The target is an HTH arsR-type domain-containing protein.

Target sequence: MDVAHAQVDVQELADLFKVLGDPTRIRIVQQLLNKEMCVTDIAESMGMGQSAISHQLRVLRQARLVTFRKEGKTVMYSLNDEHVVMLLSQGIEHVSHQ

Starting antibody Fv, numbered sequentially along each chain: VH: EVQLVESGGGLVQPGGSLRLSCAASGFTISSNLIHWVRQAPGKGLEWVGWIYTKIGRADYADSVKGRFTISADTSKNTAYLQMNSLRAEDTAVYYCARLFDGDNYWGQGTLVTVSS VL: DIQMTQSPSSLSASVGDRVTITCRASQDIYKILAWYQQKPGKAPKLLIYSASTLHSGVPSRFSGSGSGTDFTLTISSLQPEDFATYYCQQYQLRSYTFGQGTKVEIK

Co-folded model of the target and the binder:
Amino acid sequence: MDVAHAQVDVQELADLFKVLGDPTRIRIVQQLLNKEMCVTDIAESMGMGQSAISHQLRVLRQARLVTFRKEGKTVMYSLNDEHVVMLLSQGIEHVSHQ
Amino acid sequence: EVQLVESGGGLVQPGGSLRLSCAASGFTISSNLIHWVRQAPGKGLEWVGWIYTKIGRADYADSVKGRFTISADTSKNTAYLQMNSLRAEDTAVYYCARLFDGDNYWGQGTLVTVSS
Amino acid sequence: DIQMTQSPSSLSASVGDRVTITCRASQDIYKILAWYQQKPGKAPKLLIYSASTLHSGVPSRFSGSGSGTDFTLTISSLQPEDFATYYCQQYQLRSYTFGQGTKVEIK
């Protein structure tokens, strides 16, 4: 699809960036850029409580920035799709000077 | 124009190894996910894995984890599929592909036959 | 992994018929679904991505619909060149998966 000519809901696009405009949520999605993780692993890695991480994951999932699958009794989270990977990678590249 | 060209297929005995190549032109593999997809004769399509060299990450289908490794040489704009411990059920045409919405490009495929 | 189940496995139809193929995901994939056509000896050809977006150069008789878990590919008026095998594919980041395929045969 030609992005320049695509019909887009400007408010929906703005809301997406508002969700990403949070350092805690950015840290979570950056962790998920590297690998699939459960809530416990994310919480441990970030030094935060599991309920706080679960809340952030719910916000991210509602924005379709993350998805999940069940692996036995464990829920494993990942970035939703390649668009999210590309968006984060480009943003990281842009803000990196070295 | 975008092109993907697979090579390296052939006949190999069970337990053997083979390395496939995917030479890309018209785009840079270092900035894109590159996929391997296979199709056994007369069967459906099966995703094998992908690599994204920008962050050094690859993912694999459960059927090939531990036996197959995807890598890339960005200076040659080429991705590789290293297949070890090959089994008869790995017999397939192997495609490399770019699978990103309308950026959908497949190579011609290369046949791997695993037989005694 | 997310299972993708197509229905039917095969069908026969006449030129001009309306053909419908369905695909069901084992979990909510929103609209992250593609449809492919494959003819013998050829690589798959993209028809539709994002559930309903027609790929450039694909005839308008092809359409896709659905969101969440249930998706449909429709050929509004089957043509002789449409006999092929059709695959759905979910492409969320973790483990891309294809449906088992639907073979469309012309009577």

All structures and binding effects here are inferred by computation rather than measured.

Round 1 tries heavy L33H + light Q92K. Heavy Leu33 rests against target Glu82, and light Gln92 hydrogen-bonds to target Thr67 and Asn80. The predicted outcome is a large loss of affinity. No reliable pose emerges, and neither edit can be blamed alone. The starting antibody remains the working design, which changes only when a variant improves on it.

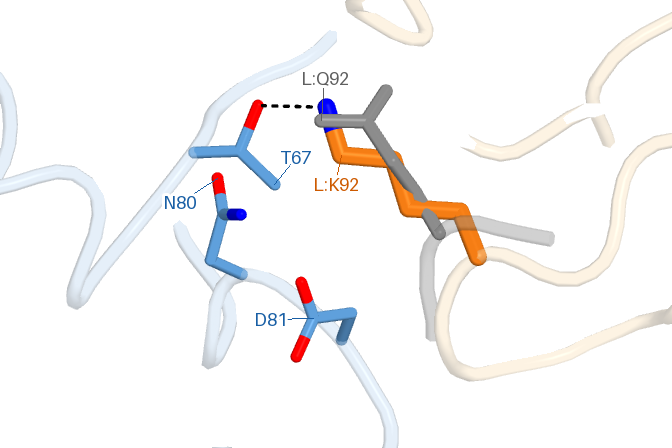
Light Q92K beside target Thr67, Asn80 and Asp81, with the old side chain gray, the new one orange and target residues blue. Here and below, any dashes link polar atoms that lie close in one sampled model; the discussion ignores those that don't recur across predictions.

Round 2 makes light Y96P, replacing a tyrosine that grazes target Glu82. The modelled interaction loses much of its strength, and the pose is uncertain. So small a contact hardly explains this; proline may instead distort the CDR-L3 backbone.

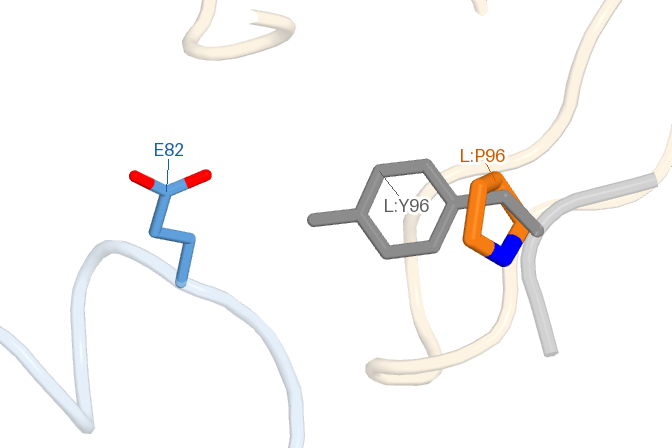
Light Y96P overlaid on the earlier pose, near target Glu82.

Round 3 makes light L93K. The leucine lies against target Leu79, Asp81 and Val85, and its backbone hydrogen-bonds to that of target Asn80. The expected outcome for binding is a steep decline. No dependable structure results, but a charged lysine probably suits this partly hydrophobic patch poorly.

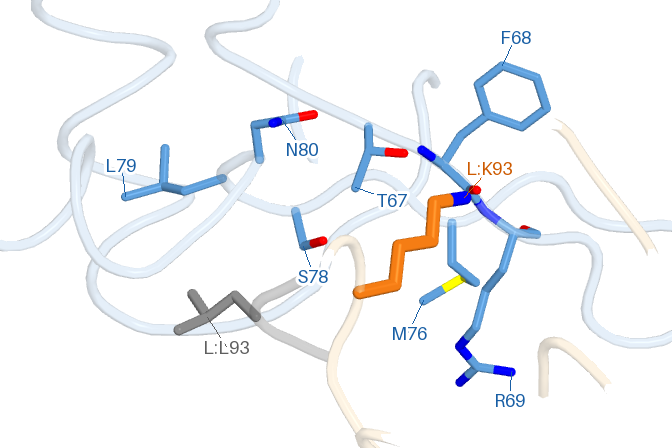
Light L93K overlaid on the earlier pose, near target Ser78, Leu79 and Asn80.

Round 4 combines heavy R98H + light Y30E + light Q92T + light R94I. Heavy Arg98 and light Arg94 form salt bridges with target Glu82 and Glu36, respectively. Light Tyr30 leans on target Arg64, and light Gln92 bonds to target Thr67 and Asn80. Under this variant, binding is predicted to be essentially unaffected. Both bridges and the glutamine's bonds disappear, while light Glu30 pairs with target Arg61 and light Ile94 meets target Arg69 without the former like-charge pairing. Gains may offset losses.

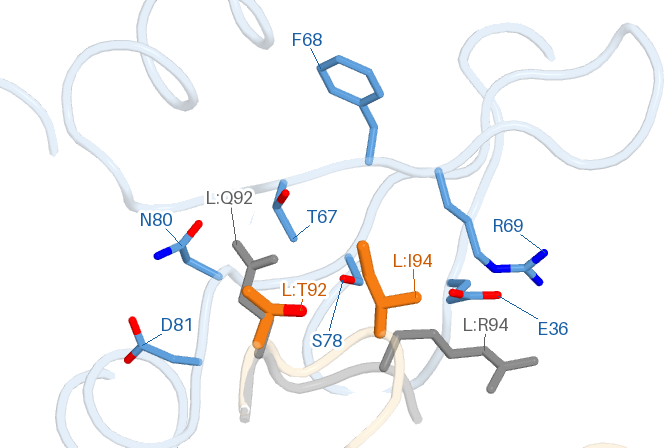
Light R94I + light Q92T with target Glu36, Thr67, Arg69 and Asn80.

Round 5 tries heavy L99Y + light Y30D + light I32L + light Q92S. Heavy Leu99 skims target Glu82 and light Ile32 skims target Asn80 and Asp81; light Tyr30 and Gln92 sit as before. The prediction is a loss of affinity. Light Asp30 forms a salt bridge with target Arg64 and light Leu32 meets target Asp81, but light Ser92 lacks the glutamine's bonds. Threonine also lacked them in round 4, so the cause is unclear.

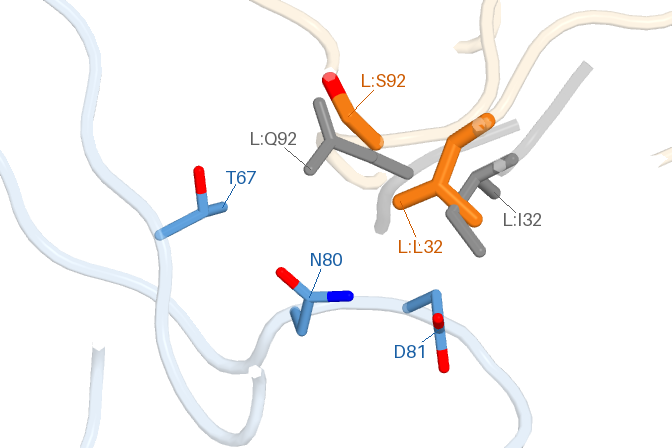
Light Q92S + light I32L with target Thr67, Asn80 and Asp81.

Round 6 makes heavy F100L in CDR-H3, where the ring covers target Glu82, His83 and Met86. The modelled interaction roughly keeps the strength of the working design. Leucine reaches the same residues, suggesting that hydrophobic bulk matters more here than aromaticity. Phenylalanine stays.

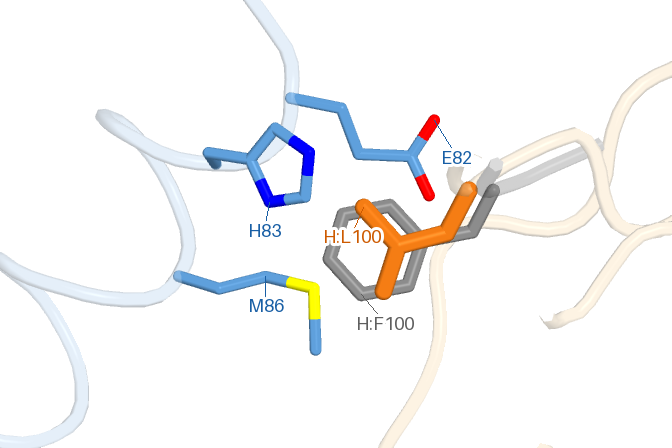
Heavy F100L with target Glu82, His83 and Met86.

Round 7 makes light Y96R, again replacing the tyrosine at the edge of target Glu82. The computed outcome for binding is an improvement. Arginine forms a salt bridge with that glutamate, although light Gln92 loses its bond to target Asn80. A long, positive side chain apparently turns a marginal contact into a useful charge pair. The edit enters the working design.

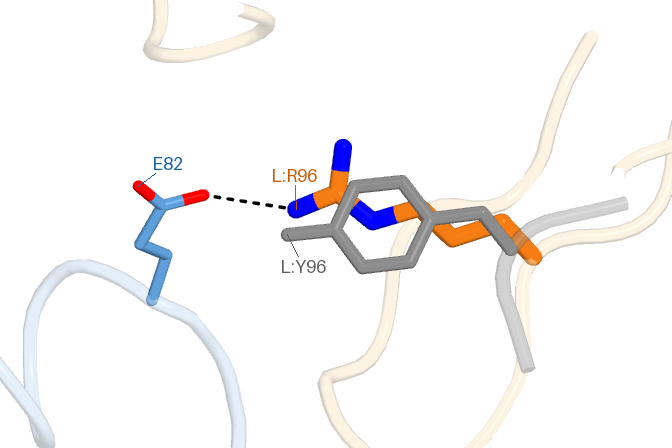
Light Y96R with target Glu82.

Round 8 combines heavy S31F + heavy F100H + heavy D101N + light R94K. Heavy Ser31 brushes target Met86, heavy Phe100 covers target Glu82, His83 and Met86, heavy Asp101 hydrogen-bonds to target His83, and light Arg94 pairs with target Glu36. Under this variant, binding is predicted to be strongly disfavoured. With no trustworthy pose, lost hydrophobic packing at heavy position 100 is only one possible cause.

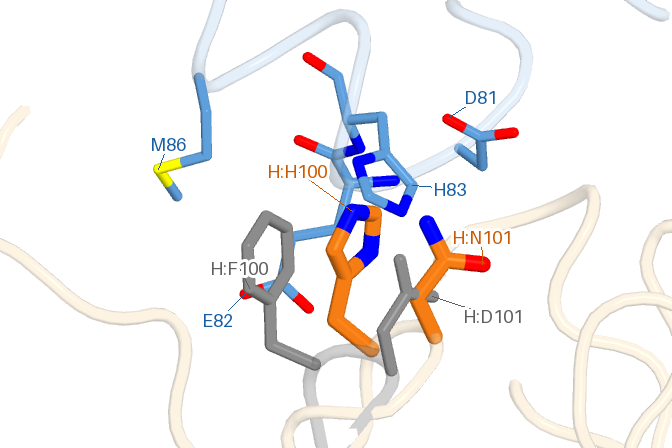
Heavy F100H + heavy D101N overlaid on the earlier pose, near target Glu82, His83 and Met86.

Round 9 tries heavy L33F + light Y30G. The leucine contacts target Glu82, and the tyrosine contacts target Arg64. The predicted outcome is a gain of affinity. Heavy Phe33 spreads across Glu82, Val85 and Met86 on the target helix, while light Gly30 gives up most of the contact with target Arg64. The ring's wider hydrophobic coverage is a plausible cause, though the edits are not tested apart. Both are carried forward.

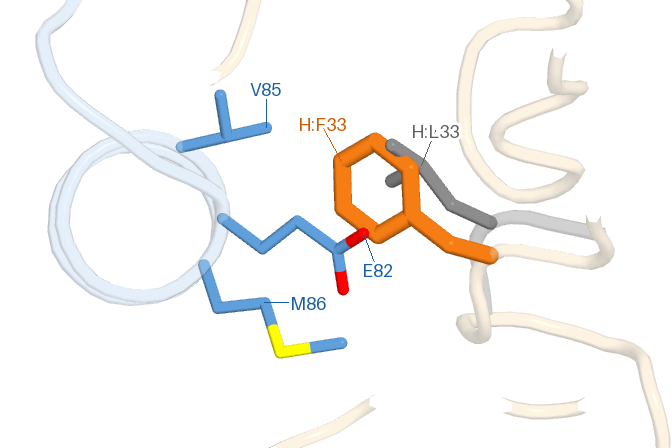
Heavy L33F with target Glu82, Val85 and Met86.

Round 10 pairs heavy Y52F + light L93E. Heavy Tyr52 lies on target Val85 and Met86, and light Leu93 now contacts target Leu79, Asp81, Glu82 and Val85. The modelled interaction is far weaker than that of the working design. Its geometry is unresolved, but the two target acids would probably repel a glutamate. Removing the tyrosine hydroxyl may also contribute.

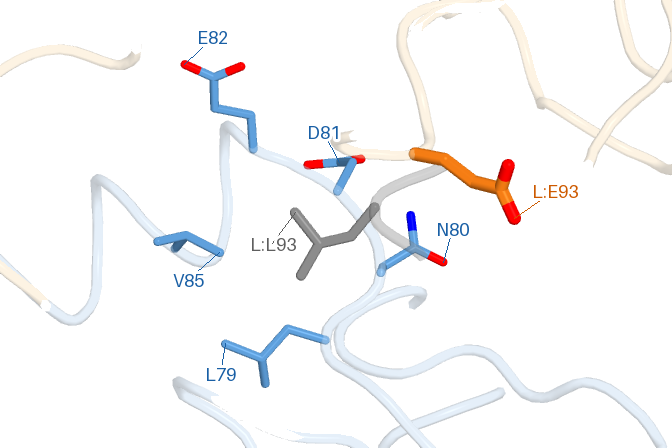
Light L93E with target Leu79, Asp81, Glu82 and Val85.

Round 11 combines heavy H35G + heavy F100T + light I29L + light L93F. Heavy His35 hydrogen-bonds to target Glu82, which heavy Phe100 and light Leu93 also contact, and light Ile29 just reaches target Arg64. Binding is expected to decline sharply. No convincing pose is found, but altering three neighbours of one target glutamate may disrupt the fit around it.

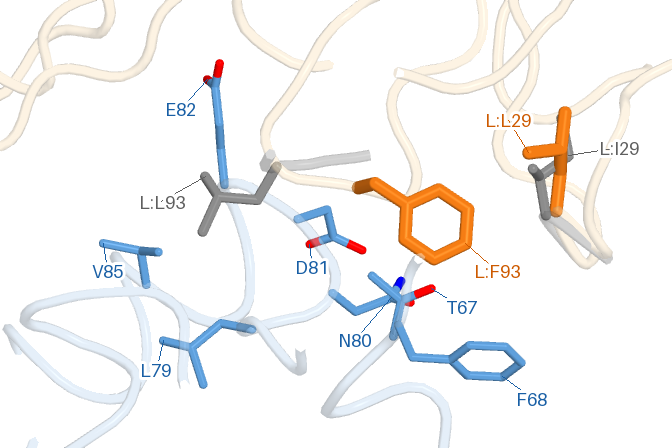
Light L93F + light I29L overlaid on the earlier pose, near target Thr67, Leu79, Glu82 and Val85.

Round 12 tries heavy F100H + heavy D101Y. The phenylalanine spans target Glu82, His83 and Met86, and the aspartate bonds to that histidine. Under this variant, binding is predicted to be disfavoured. Both new residues touch target His83, and heavy His100 hydrogen-bonds to it but no longer covers target Glu82 or Met86. The new bond seemingly cannot repay the lost packing and the aspartate's bond.

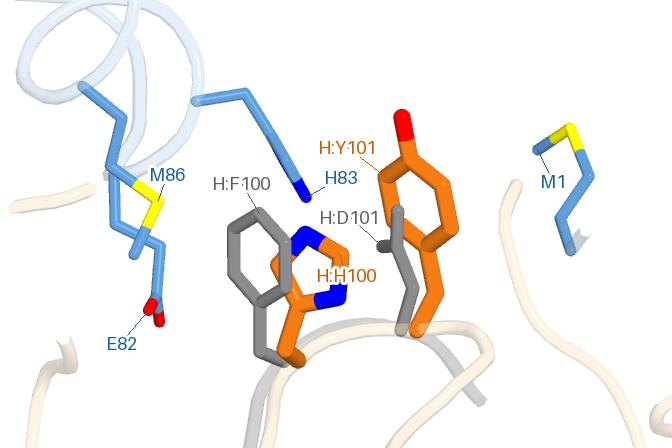
Heavy F100H + heavy D101Y with target Glu82, His83 and Met86.

Round 13 makes light L93I, at the leucine nestled among target Leu79, Asp81, Glu82 and Val85. The prediction is a loss of affinity. Isoleucine keeps these neighbours and the backbone bond, while light Gln92 loses a bond to target Asn80 that it regained in round 9. The contacts explain little; branching next to the backbone may fit this site less well.

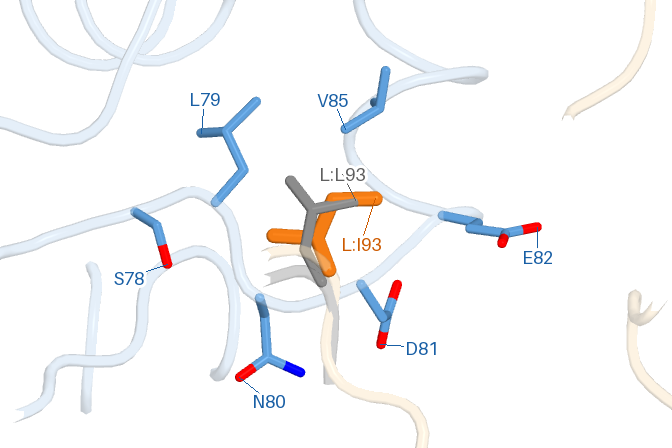
Light L93I with target Leu79, Asn80, Asp81, Glu82 and Val85.

Round 14 combines heavy S31A + heavy R57K + heavy F100M + light I32S. Heavy Arg57 hydrogen-bonds to the backbone of target Leu32 and Leu33, heavy Phe100 covers its helical patch, and the other two make only glancing contacts. The modelled interaction loses a great deal of strength. Methionine preserves the ring's contacts, but heavy Lys57 bonds to the backbone of target Asn34 instead, and light Arg94 loses target Glu36 and Arg69. Lysine may be unable to reproduce arginine's spread of hydrogen bonds, although that edit is not isolated.

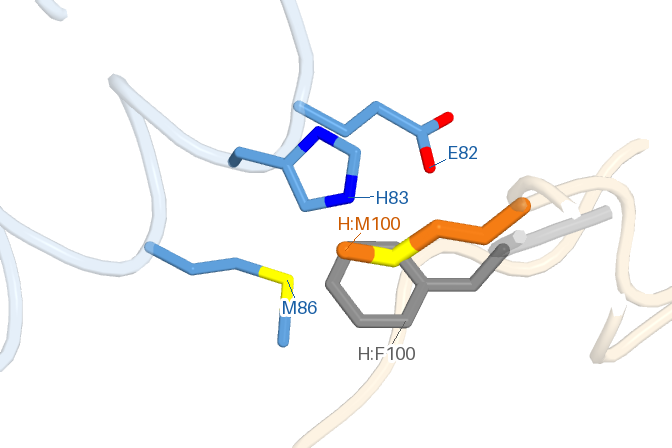
Heavy F100M with target Glu82, His83 and Met86.

Round 15 tries heavy S31D + heavy G102A + light H55N + light R94N. Heavy Ser31 grazes target Met86, while heavy Gly102 and light His55 have no stable target partner. Light Arg94 pairs with target Glu36 but also lies against the positive target Arg69. The computed outcome for binding is an improvement. Light Asn94 hydrogen-bonds to target Glu36 and meets target Ser78, and the other new residues make little or no contact. Target Arg69 gains a salt bridge with heavy Asp62, though heavy Lys65 also comes close. Less repulsion at light position 94 may help, but the credit cannot be divided. All four edits are kept.

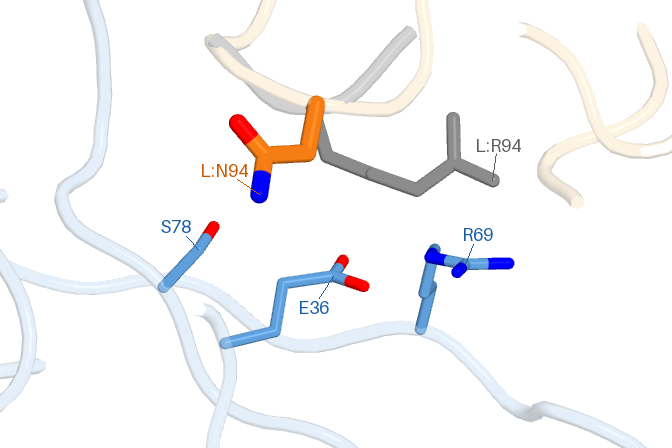
Light R94N with target Glu36, Arg69 and Ser78.

Round 16 makes light Q92N, shortening a side chain that hydrogen-bonds to target Thr67. Under this variant, binding is predicted to be largely unaffected. Asparagine still touches that threonine but bonds to the backbone of target Asn80, apparently an even trade. Glutamine stays.

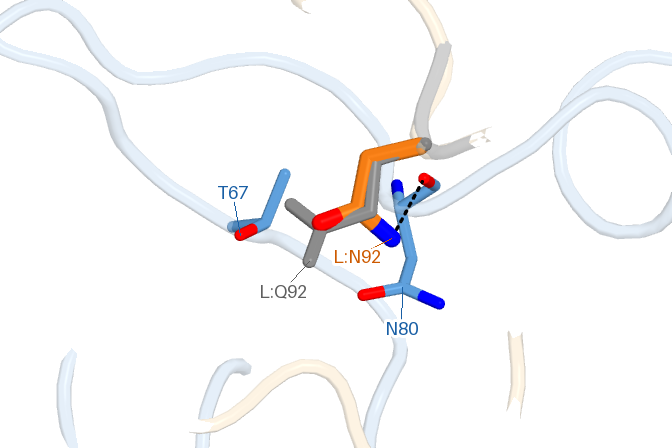
Light Q92N with target Thr67 and Asn80.

Round 17 pairs heavy L99F + light L93V. Heavy Leu99 scarcely reaches target Glu82, whereas light Leu93 lies against it and target Leu79, Asp81 and Val85. The predicted outcome is a large loss of affinity. The pose is uncertain. Valine branches like isoleucine and is shorter, so it may fit poorly, though the added ring could also interfere.

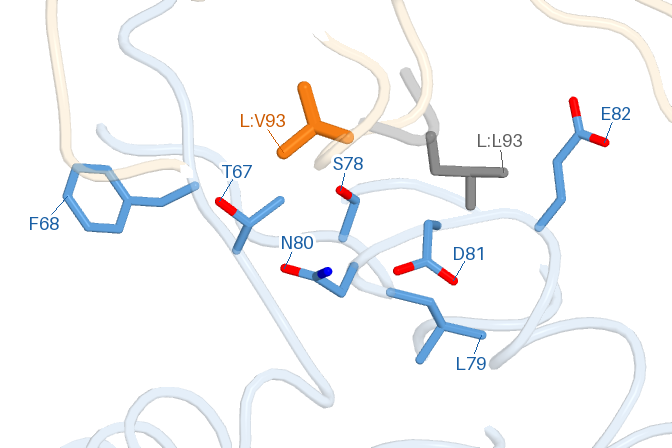
Light L93V overlaid on the earlier pose, near target Leu79, Asn80, Asp81 and Glu82.

Round 18 tries heavy K54Y + heavy D101L. The lysine forms a salt bridge with target Glu93, and the aspartate hydrogen-bonds to target His83. The modelled interaction weakens greatly against the working design. Heavy Tyr54 touches target Ser89 and hydrogen-bonds to target Glu93, while heavy Leu101 merely rests on target His83. Packing apparently cannot replace one or both of the original polar interactions.

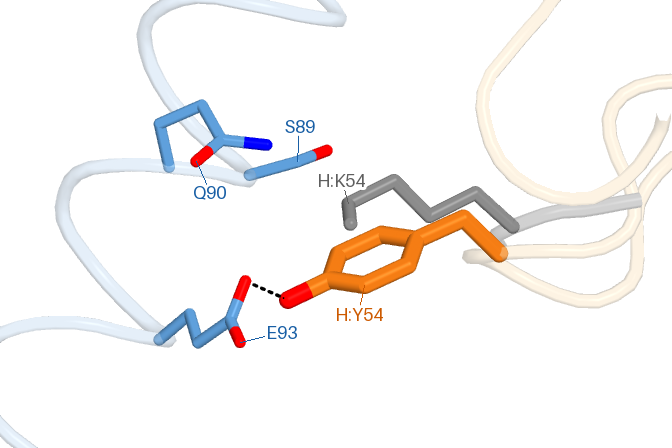
Heavy K54Y with target Ser89, Gln90 and Glu93.

The best design overall is the working design from round 15, carrying heavy S31D + L33F + G102A and light Y30G + H55N + R94N + Y96R. It is predicted to bind far better than the starting antibody, with moderate confidence in the modelled interface.

Final sequence: VH: EVQLVESGGGLVQPGGSLRLSCAASGFTISDNFIHWVRQAPGKGLEWVGWIYTKIGRADYADSVKGRFTISADTSKNTAYLQMNSLRAEDTAVYYCARLFDADNYWGQGTLVTVSS VL: DIQMTQSPSSLSASVGDRVTITCRASQDIGKILAWYQQKPGKAPKLLIYSASTLNSGVPSRFSGSGSGTDFTLTISSLQPEDFATYYCQQYQLNSRTFGQGTKVEIK

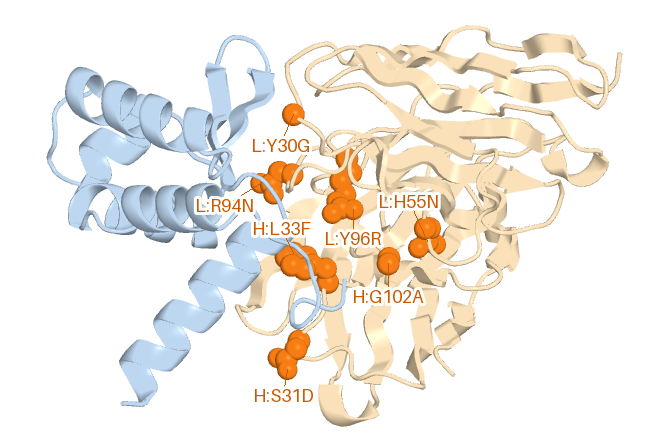
The whole final complex, with the target pale blue, the binder pale orange and side chains that differ from the start as orange spheres.

The predictions favour a binder that covers the target helix bearing Glu82, His83, Val85 and Met86 with large hydrophobic side chains: heavy Phe33 and Tyr52, phenylalanine or leucine at heavy position 100, and light Leu93. Every variant replacing that last leucine is predicted to bind worse, even with isoleucine. Target Glu82 also takes polar partners in heavy His35 and light Arg96, the latter being the only gain traced to a single edit.

Around this core, the models favour positive heavy Lys54 opposite target Glu93, heavy Asp101 bonding to target His83, and heavy Arg57 bonding to the backbone of target Leu32 and Leu33, although the evidence for each comes from combined edits. Neutral amides suit light position 92, beside target Thr67, and light position 94, between target Glu36 and Arg69. The predictions argue against charge or branching near the backbone at light position 93, proline at light position 96, and combinations that make heavy position 100 polar or remove the charges at heavy positions 54 and 101.